Interviewer: Which surface of the target does this nanobody cover?

Designer: It covers a patch of loops and strands, with a helix alongside, on a protein from Enterobacterales annotated as DNA-directed RNA polymerase, beta subunit/140 kD subunit. The sequence may be just one domain. All structures and outcomes here come from computation, not experiment.

Interviewer: The target sequence is: MRMLKCYLANNRDGHFVTAEEAMNAPGQVWSCASCGCRLVLHAGSAGDPAWFEHDQHTVSTSVLMQCAWLDPEVKAEARHRKLRSIIGGLDTPVTVLSWYCVWCGNHYQEDKRCVPCGTGIYSIEDTDAGNP

The starting nanobody is: AVQLQASGGGFVQPGGSLRLSCAASGFTSLTFADGWFRQAPGKEREFVSYITWIDNNTYYADSVKGRFTISRDNSKNTVYLQMNSLRAEDTATYYCAKIVMGFNADRAEEYNYWGQGTQVTVSS

In silico complex, binder last:
């Protein structure tokens, strides 16, 4: 699961520590303040500060999904998959709807929005019932 | 000295409701979460629920999910457990607790501070 780099952790004494501060006490135990996941400290490199990595198998997936350091794109992807599952379960044919704008007299398909008017409020479904 | 004071227990009929409170005092450092555990006579302490301090995430044991709600009022330094649709098997002494590091926050042995407990009895 994609997690953001973390720069802050809880220590065993109940205090926040930064990754830079943690470099002064390597070998101690660090946890995420949001999900409780064990954190692995990585030393910084040229131009990059020290940081904490989530050791993701120390907590469940459902716990990680609520973590403040979860990449927001992961939540967006999960929501999208859930919606796709619900829609797919309905398994109905797609019908292309035809529209008629009574204001402009335009006939069009798909989205209910007359281009000259910029709105769909003057449009009705274009069916044989309206044809003289 | 740090203290946790649990209250709000009592006798209730099946299907009834109770609200437990856990007032905290004397804490000078942050903790990861506040938890509720319960223990029936002759049984080990059982996880009920916890709420995280930093972002108010909530977690529940499967046996109470949908019936119990944990919440926190930081202005009163108090954590609550709203218990609805109570059943005979919910009868236990309920304990509030605080955990400093979040490893296995659903396990009683990981908790650092404990309240004395409040009795909940559900009987017809």
């Amino acid at each position: 699961m994609r997690m953001l780099k973390c720069y802050l952790a809880n220590n065993r004494d109940g205090h926040f520590v930064t990754a830079e501060e943690a470099m002064n006490a390597p070998g101690q135990v660090w946890s995420c303040a949001s999900c409780g996941c064990r954190l692995v400290l990585h030393a910084g490199s040229a131009g990059d500060p020290a940081w904490f990595e989530h050791d993701q198998h120390t907590v469940s997936t459902s716990v990680l999904m609520q973590c403040a350091w979860l990449d927001p794109e992961v939540k967006a992807e999960a929501r999208h998959r859930k919606l796709r599952s619900i829609i797919g379960g309905l398994d109905t044919p797609v019908t292309v709807l035809s529209w008629y704008c009574v204001w402009c007299g335009n006939h069009y398909q798909e989205d209910k929005r007359c281009v000259p008017c910029g709105t769909g409020i003057y449009s009705i479904e274009d069916t044989d019932a309206g044809n003289p | 000295a740090v203290q946790l004071q649990a209250s709000g227990g009592g006798f209730v009929q099946p299907g009834g409701s109770l609200r437990l409170s856990c007032a905290a005092s004397g804490f000078t450092s942050l903790t990861f979460a506040d938890g509720w555990f319960r223990q029936a006579p002759g049984k080990e302490r059982e996880f009920v629920s916890y709420i995280t301090w930093i972002d108010n995430n909530t977690y529940y044991a499967d046996s109470v999910k949908g019936r119990f709600t944990i919440s926190r009022d930081n202005s009163k330094n108090t954590v609550y457990l709203q218990m609805n649709s109570l059943r005979a098997e919910d009868t236990a002494t309920y304990y509030c607790a605080k955990i400093v590091m979040g490893f296995n926050a659903d396990r009683a042995e990981e908790y650092n501070y404990w309240g004395q407990g409040t009795q909940v009895t559900v009987s017809s």

How do they meet?

Designer: With each chain numbered sequentially, the binder's CDR1 loop lies against target Gly14, Phe16 and the loop from Ala33 to Gly36. CDR2 reaches that same loop and the helix bearing Val63 and Gln66, while CDR3 covers Asn11, Arg12, Val29 to Ser31, and Arg38. Each trial alters the baseline, meaning the best binder so far, and is compared with it. Only improvements carry forward.

Interviewer: What does p.Phe32Trp do in CDR1?

Designer: It is predicted to bind worse. Phenylalanine rests against the target loop from Ala33 to Gly36, whereas the tryptophan variant cannot be placed reliably. The larger ring may fit that loop poorly.

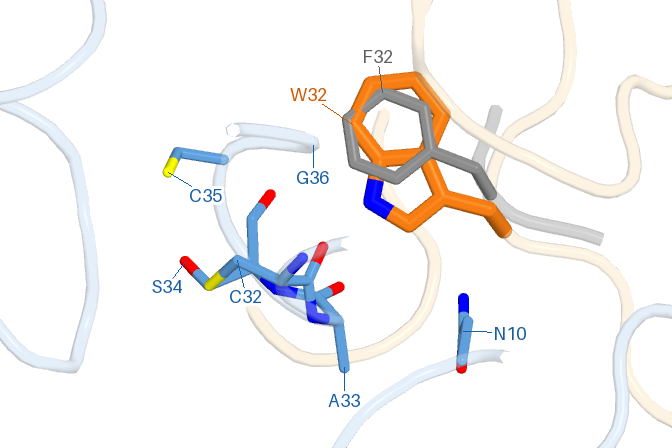
The p.Phe32Trp site, with the old side chain gray, the new one orange, and target residues, including Ala33 to Gly36, blue. These views use one predicted model apiece and draw its polar contacts as dashes; only those that persist from model to model count as bonds in the text.

Interviewer: And p.Thr52Arg in CDR2?

Designer: This is expected to reduce affinity sharply. Threonine only grazes target Ser34, and arginine leaves the binding arrangement uncertain. A lightly engaged position may still lack room for a long, charged side chain.

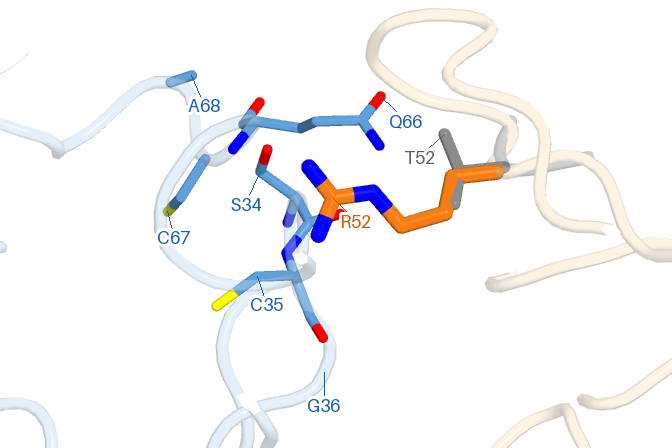
The p.Thr52Arg replacement, overlaid on the baseline pose near target Ser34 and Gln66.

Interviewer: What about p.Val100Gln in CDR3?

Designer: Predicted binding is about the same. Valine skims target Asn10 to Gly14. Glutamine sits against Asp13 and Gly14 and hydrogen-bonds to the Asp13 backbone, while binder Trp53 gains contact with target Pro132. The cost of taking water away from the amide may cancel those gains.

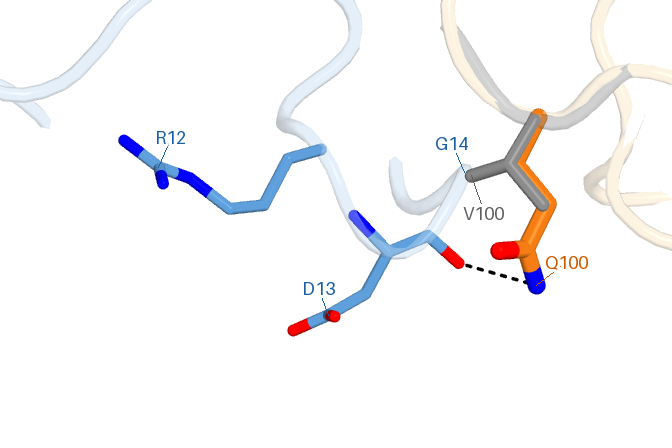
The p.Val100Gln replacement beside target Arg12, Asp13 and Gly14.

Interviewer: How do p.Ser29Gln and p.Phe32Ile fare together in CDR1?

Designer: They are predicted to destabilize the complex greatly. In the baseline, Ser29 brushes target Asp13 to His15 and Phe32 covers Ala33 to Gly36. The variant has no dependable placement. Losing the flat ring could be responsible, but this trial cannot separate the replacements.

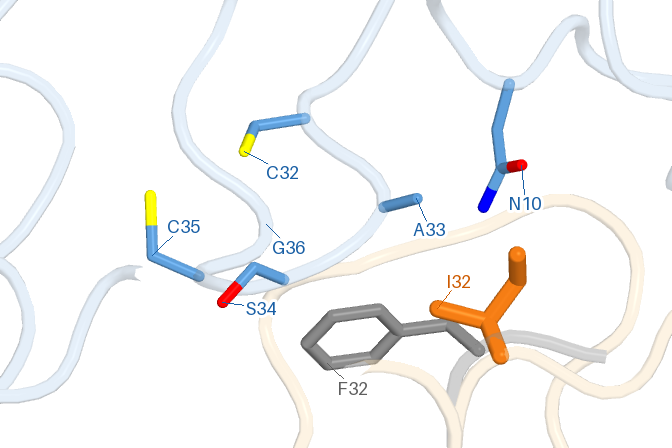
The p.Phe32Ile replacement, overlaid on the baseline pose near target Ala33 to Gly36.

Interviewer: What happens with p.Tyr59Val in CDR2 plus p.Phe103His in CDR3?

Designer: That variant is predicted to bind far worse. Tyr59 ordinarily leans on target Val63 and Gln66, and Phe103 on Val29, Ser31 and Arg38. The new contacts are uncertain. Shrinking one side chain and making the other more polar might weaken either patch, or both.

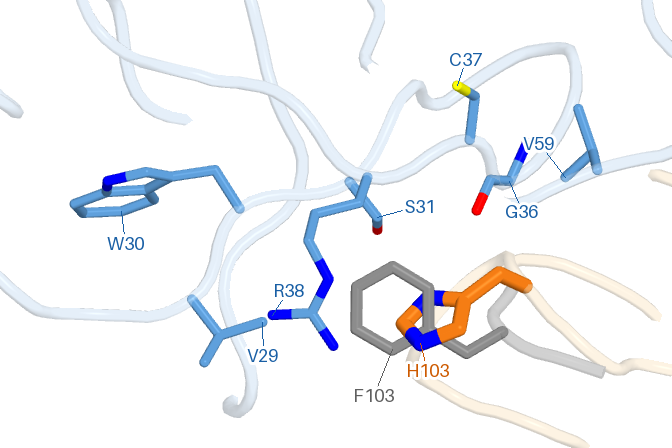
The p.Phe103His replacement, overlaid on the baseline pose near target Val29, Ser31 and Arg38.

Interviewer: And p.Phe32Tyr with the CDR2 replacement p.Asp55Ser?

Designer: The pair is expected to reduce affinity greatly. The baseline has Phe32 against the target loop and Asp55 hydrogen-bonded to target Ser34, but no trustworthy arrangement emerges for the variant. Tyrosine's added hydroxyl may be hard to accommodate, or serine may be too short to keep the bond.

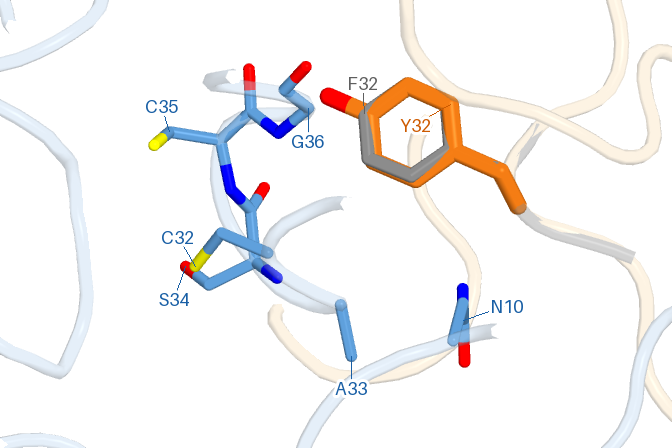
The p.Phe32Tyr replacement, overlaid on the baseline pose near target Cys32 to Gly36.

Interviewer: What does p.Val100Thr do?

Designer: Expected affinity hardly changes, so valine stays. Threonine is similar in shape but carries a hydroxyl. Where valine makes only glancing contact, it meets target Asp13 and Gly14 and hydrogen-bonds to the Arg12 backbone. As with glutamine, an added bond brings no clear advantage.

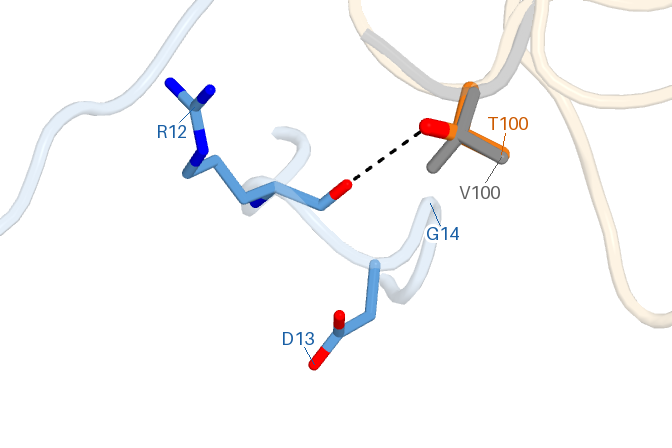
The p.Val100Thr replacement beside target Arg12, Asp13 and Gly14.

Interviewer: How about p.Ser29Arg?

Designer: The predicted stability of the complex is essentially unchanged. Serine only brushes target Asp13 to His15, whereas arginine lies along them, forming a salt bridge with Asp13 and a hydrogen bond to its backbone. Restraining a flexible, well-hydrated side chain may cost as much as these contacts return.

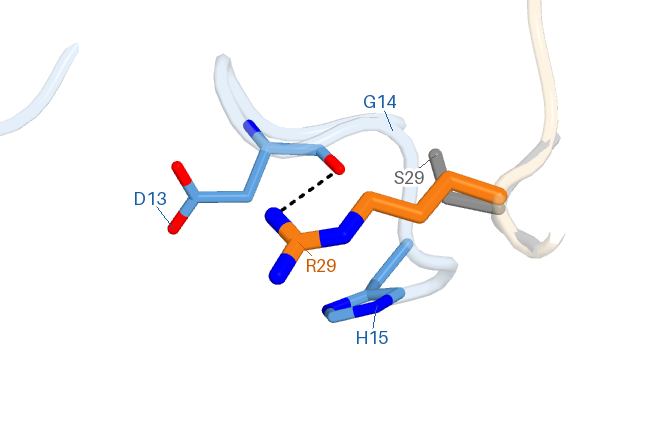
The p.Ser29Arg replacement beside target Asp13, Gly14 and His15.

Interviewer: What follows from p.Ser29Gly with p.Asp55Asn?

Designer: Together they are predicted to destabilize the complex severely. They alter Ser29's faint contact and the side chain that bonds to target Ser34, and the resulting pose is unresolved. Asparagine keeps aspartate's shape without its charge, which may matter, although neither replacement is isolated here.

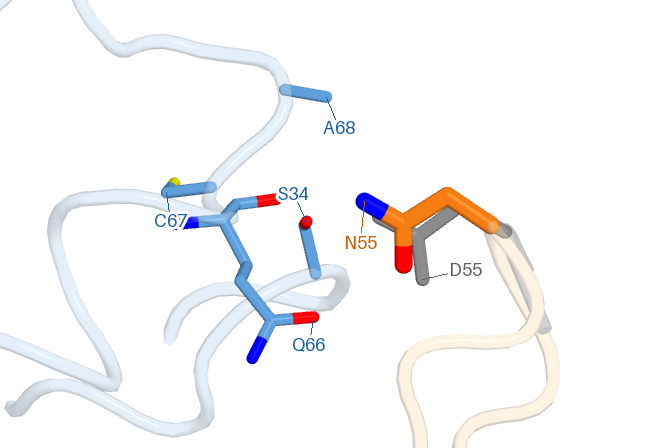
The p.Asp55Asn replacement, overlaid on the baseline pose near target Ser34 and Gln66.

Interviewer: And p.Phe103Ile?

Designer: It is predicted to bind about as well as the baseline, which keeps phenylalanine. Isoleucine retains contact with target Ser31 and Arg38 but gives up Val29. This suggests that a nonpolar side chain can serve here without being aromatic.

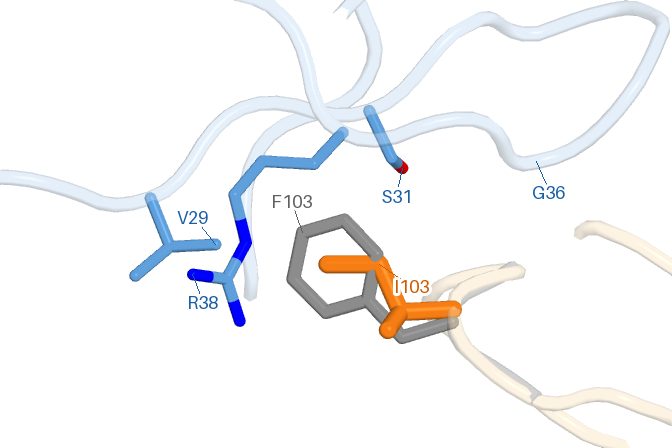
The p.Phe103Ile replacement beside target Val29, Ser31 and Arg38.

Interviewer: What if p.Phe32Tyr accompanies p.Asn57His in CDR2?

Designer: Much worse binding is predicted. Baseline Asn57 rests on target Gln66 and hydrogen-bonds to its backbone, while Phe32 covers Ala33 to Gly36. The variant's placement is too uncertain to show what survives. Both trials containing Tyr32 fare badly, but each includes another replacement that could contribute.

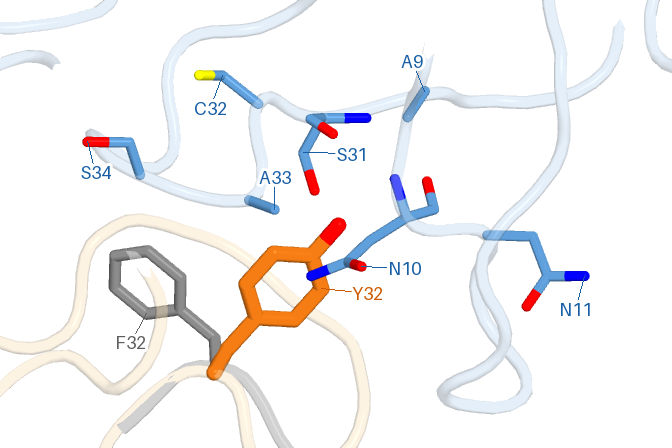
The p.Phe32Tyr replacement, overlaid on the baseline pose near target Asn10 and Ser31 to Ser34.

Interviewer: How does p.Phe32Val fare alone?

Designer: It is expected to reduce affinity steeply. The ring that covers target Ala33 to Gly36 is gone, and no convincing pose remains. Since tryptophan also fares worse, I infer that this loop favors phenylalanine's particular size and shape.

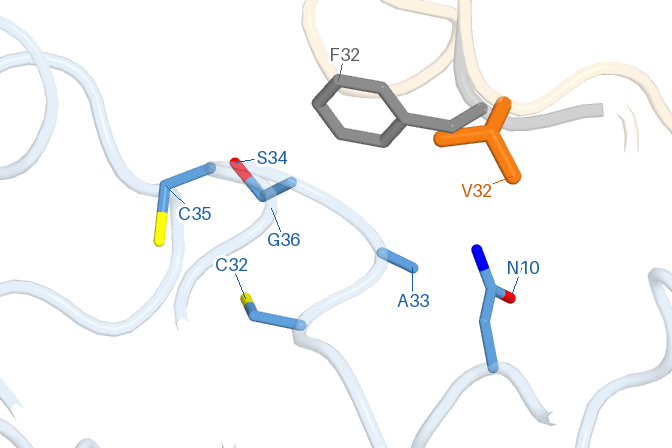
The p.Phe32Val replacement, overlaid on the baseline pose near target Ala33 to Gly36.

Interviewer: What about p.Trp53Ser in CDR2?

Designer: This is predicted to stabilize the complex, and Ser53 enters the baseline. Neither the bulky tryptophan nor the small, polar serine touches the target consistently, so contacts do not explain the result. An effect on the shape of CDR2 is one possibility.

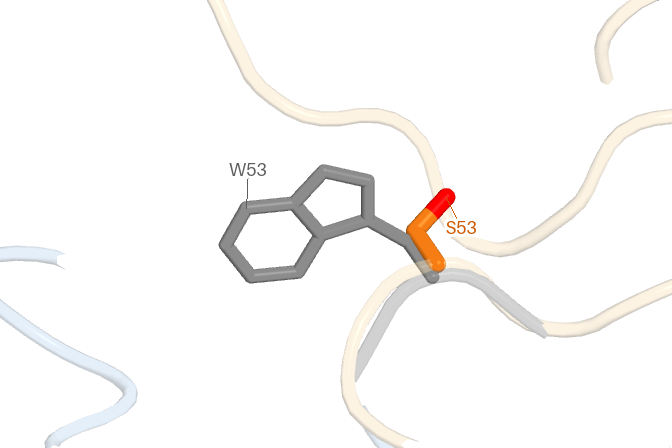
The p.Trp53Ser replacement, with no target residue near enough to draw.

Interviewer: And p.Met101Leu in CDR3?

Designer: The variant is predicted to bind better, so Leu101 joins Ser53. Methionine contacts target Asn11, Arg12, Val29, Trp30 and Ser31. Leucine keeps Asn11, Arg12 and Val29, trading the others for Asn10. Still nonpolar but less flexible, it may lose less freedom on settling into this patch.

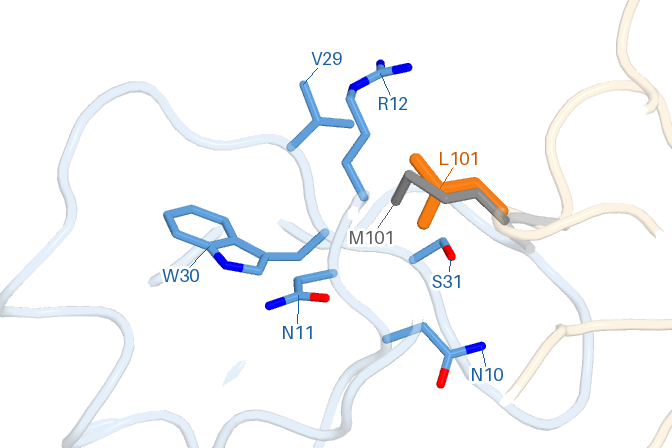
The p.Met101Leu replacement among target Asn10 to Arg12 and Val29 to Ser31.

Interviewer: What do p.Ser29Gly and p.Leu30Met do together in CDR1?

Designer: They are expected to enhance affinity, and both carry forward. Ser29 rests on target Gly14 in this baseline, while glycine only skims Gly14 and His15. Met30 preserves leucine's backbone-to-backbone hydrogen bond with Gly14 and its contact with Phe16. Elsewhere, binder Ile54 reaches target Ile124, and the backbone of binder Gly102 bonds to target Ser31. Added flexibility may help the binder settle, but neither replacement can take sole credit.

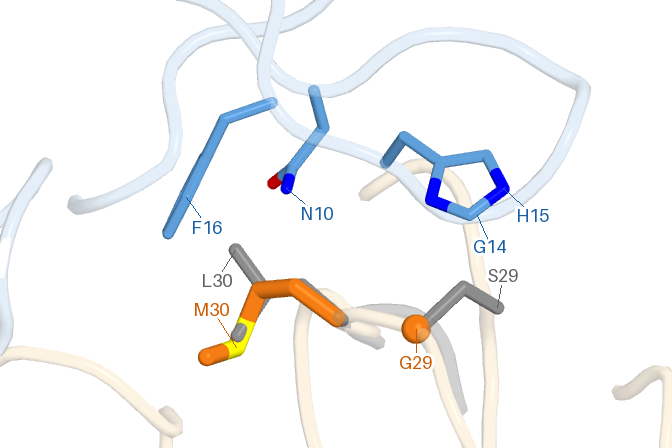
The p.Leu30Met and p.Ser29Gly replacements beside target Gly14, His15 and Phe16.

Interviewer: How about p.Gly29Ala with p.Asp55Glu?

Designer: That pair is predicted to destabilize the complex greatly, so the baseline stands. Alanine makes fuller contact with target Gly14, and glutamate keeps the Ser34 hydrogen bond but lies against Ile124 instead of Ser34. Binder Ile54 exchanges target Ser34 and Ile124 for Tyr100, binder Phe103 gains target Cys37, and binder Asn57 loses its bond to the Gln66 backbone. The longer acid may displace its CDR2 neighbors, though alanine could also contribute.

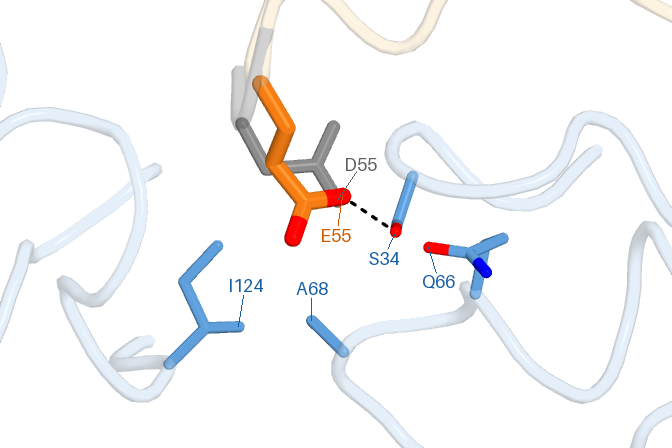
The p.Asp55Glu replacement beside target Ser34, Gln66 and Ile124.

Interviewer: What happens with p.Leu101Asn?

Designer: Expected affinity falls sharply. Baseline leucine fits against target Asn10 to Arg12, Val29 and now Ser31, while asparagine offers only a hydrogen bond to the Arg12 backbone. Binder Met30 loses its bond to Gly14, and Ile54 loses target Phe16. Binder Val100 moves from Arg12 to Asp13, and Asn57 gains packing against Gln66. A polar group of similar size apparently cannot replace leucine's nonpolar surface.

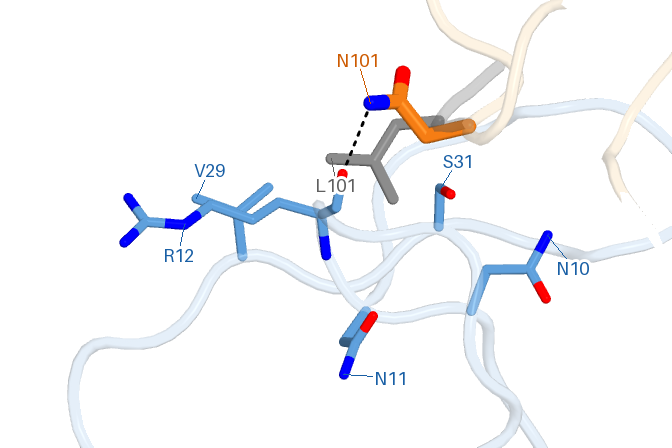
The p.Leu101Asn replacement among target Asn10 to Arg12, Val29 and Ser31.

Interviewer: And p.Tyr59Arg?

Designer: It is predicted to bind much worse, so tyrosine stays. Tyrosine lies against Val63 and Gln66 on the target helix, whereas arginine scarcely reaches Val63 and the binder shifts. A broad ring probably suits this surface better than a flexible, charged chain.

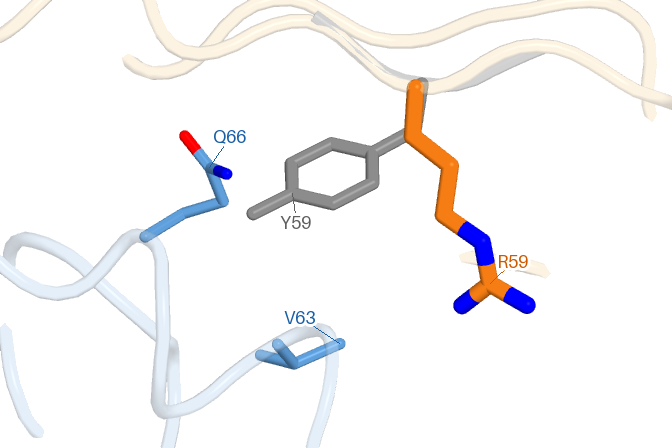
The p.Tyr59Arg replacement beside target Val63 and Gln66.

Interviewer: Which design is best overall?

Designer: The one carrying p.Ser29Gly, p.Leu30Met, p.Trp53Ser and p.Met101Leu. It is predicted to bind far better than the start, and its interface is modelled with confidence.

Its sequence is: AVQLQASGGGFVQPGGSLRLSCAASGFTGMTFADGWFRQAPGKEREFVSYITSIDNNTYYADSVKGRFTISRDNSKNTVYLQMNSLRAEDTATYYCAKIVLGFNADRAEEYNYWGQGTQVTVSS

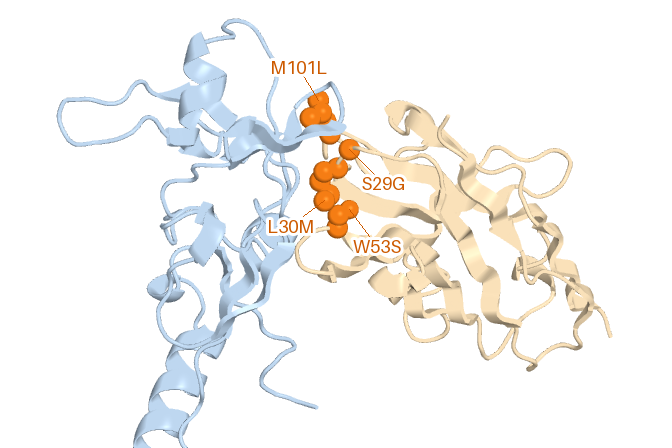
The whole final complex, with the target pale blue, the binder pale orange, and side chains differing from the start as orange spheres.

Interviewer: So what does this target want from a binder?

Designer: The predictions favor closely fitted nonpolar side chains, supported by hydrogen bonds. In CDR1, that means Phe32 on the target loop from Ala33 to Gly36, and Met30, paired with Gly29, against Phe16 with its backbone bonded to Gly14.

In CDR2, they favor serine over tryptophan at 53. Ile54, never varied, contacts target Phe16, Ala33, Ser34, Trp69, Val102 and Ile124, while aromatic Tyr59 covers the helix. Short, polar Asp55 and Asn57 bond to target Ser34 and the Gln66 backbone, and seem worth keeping, although the evidence comes only from paired replacements.

In CDR3, they favor leucine at 101 against target Asn10 to Arg12, Val29 and Ser31, with the Gly102 backbone bonded to Ser31 and either phenylalanine or isoleucine at 103.

They argue against resizing binder Phe32, placing arginine at 52 or 59, or putting asparagine at 101. Extra polar contacts from positions 29 and 100 are tolerated, but bring no clear gain in predicted affinity.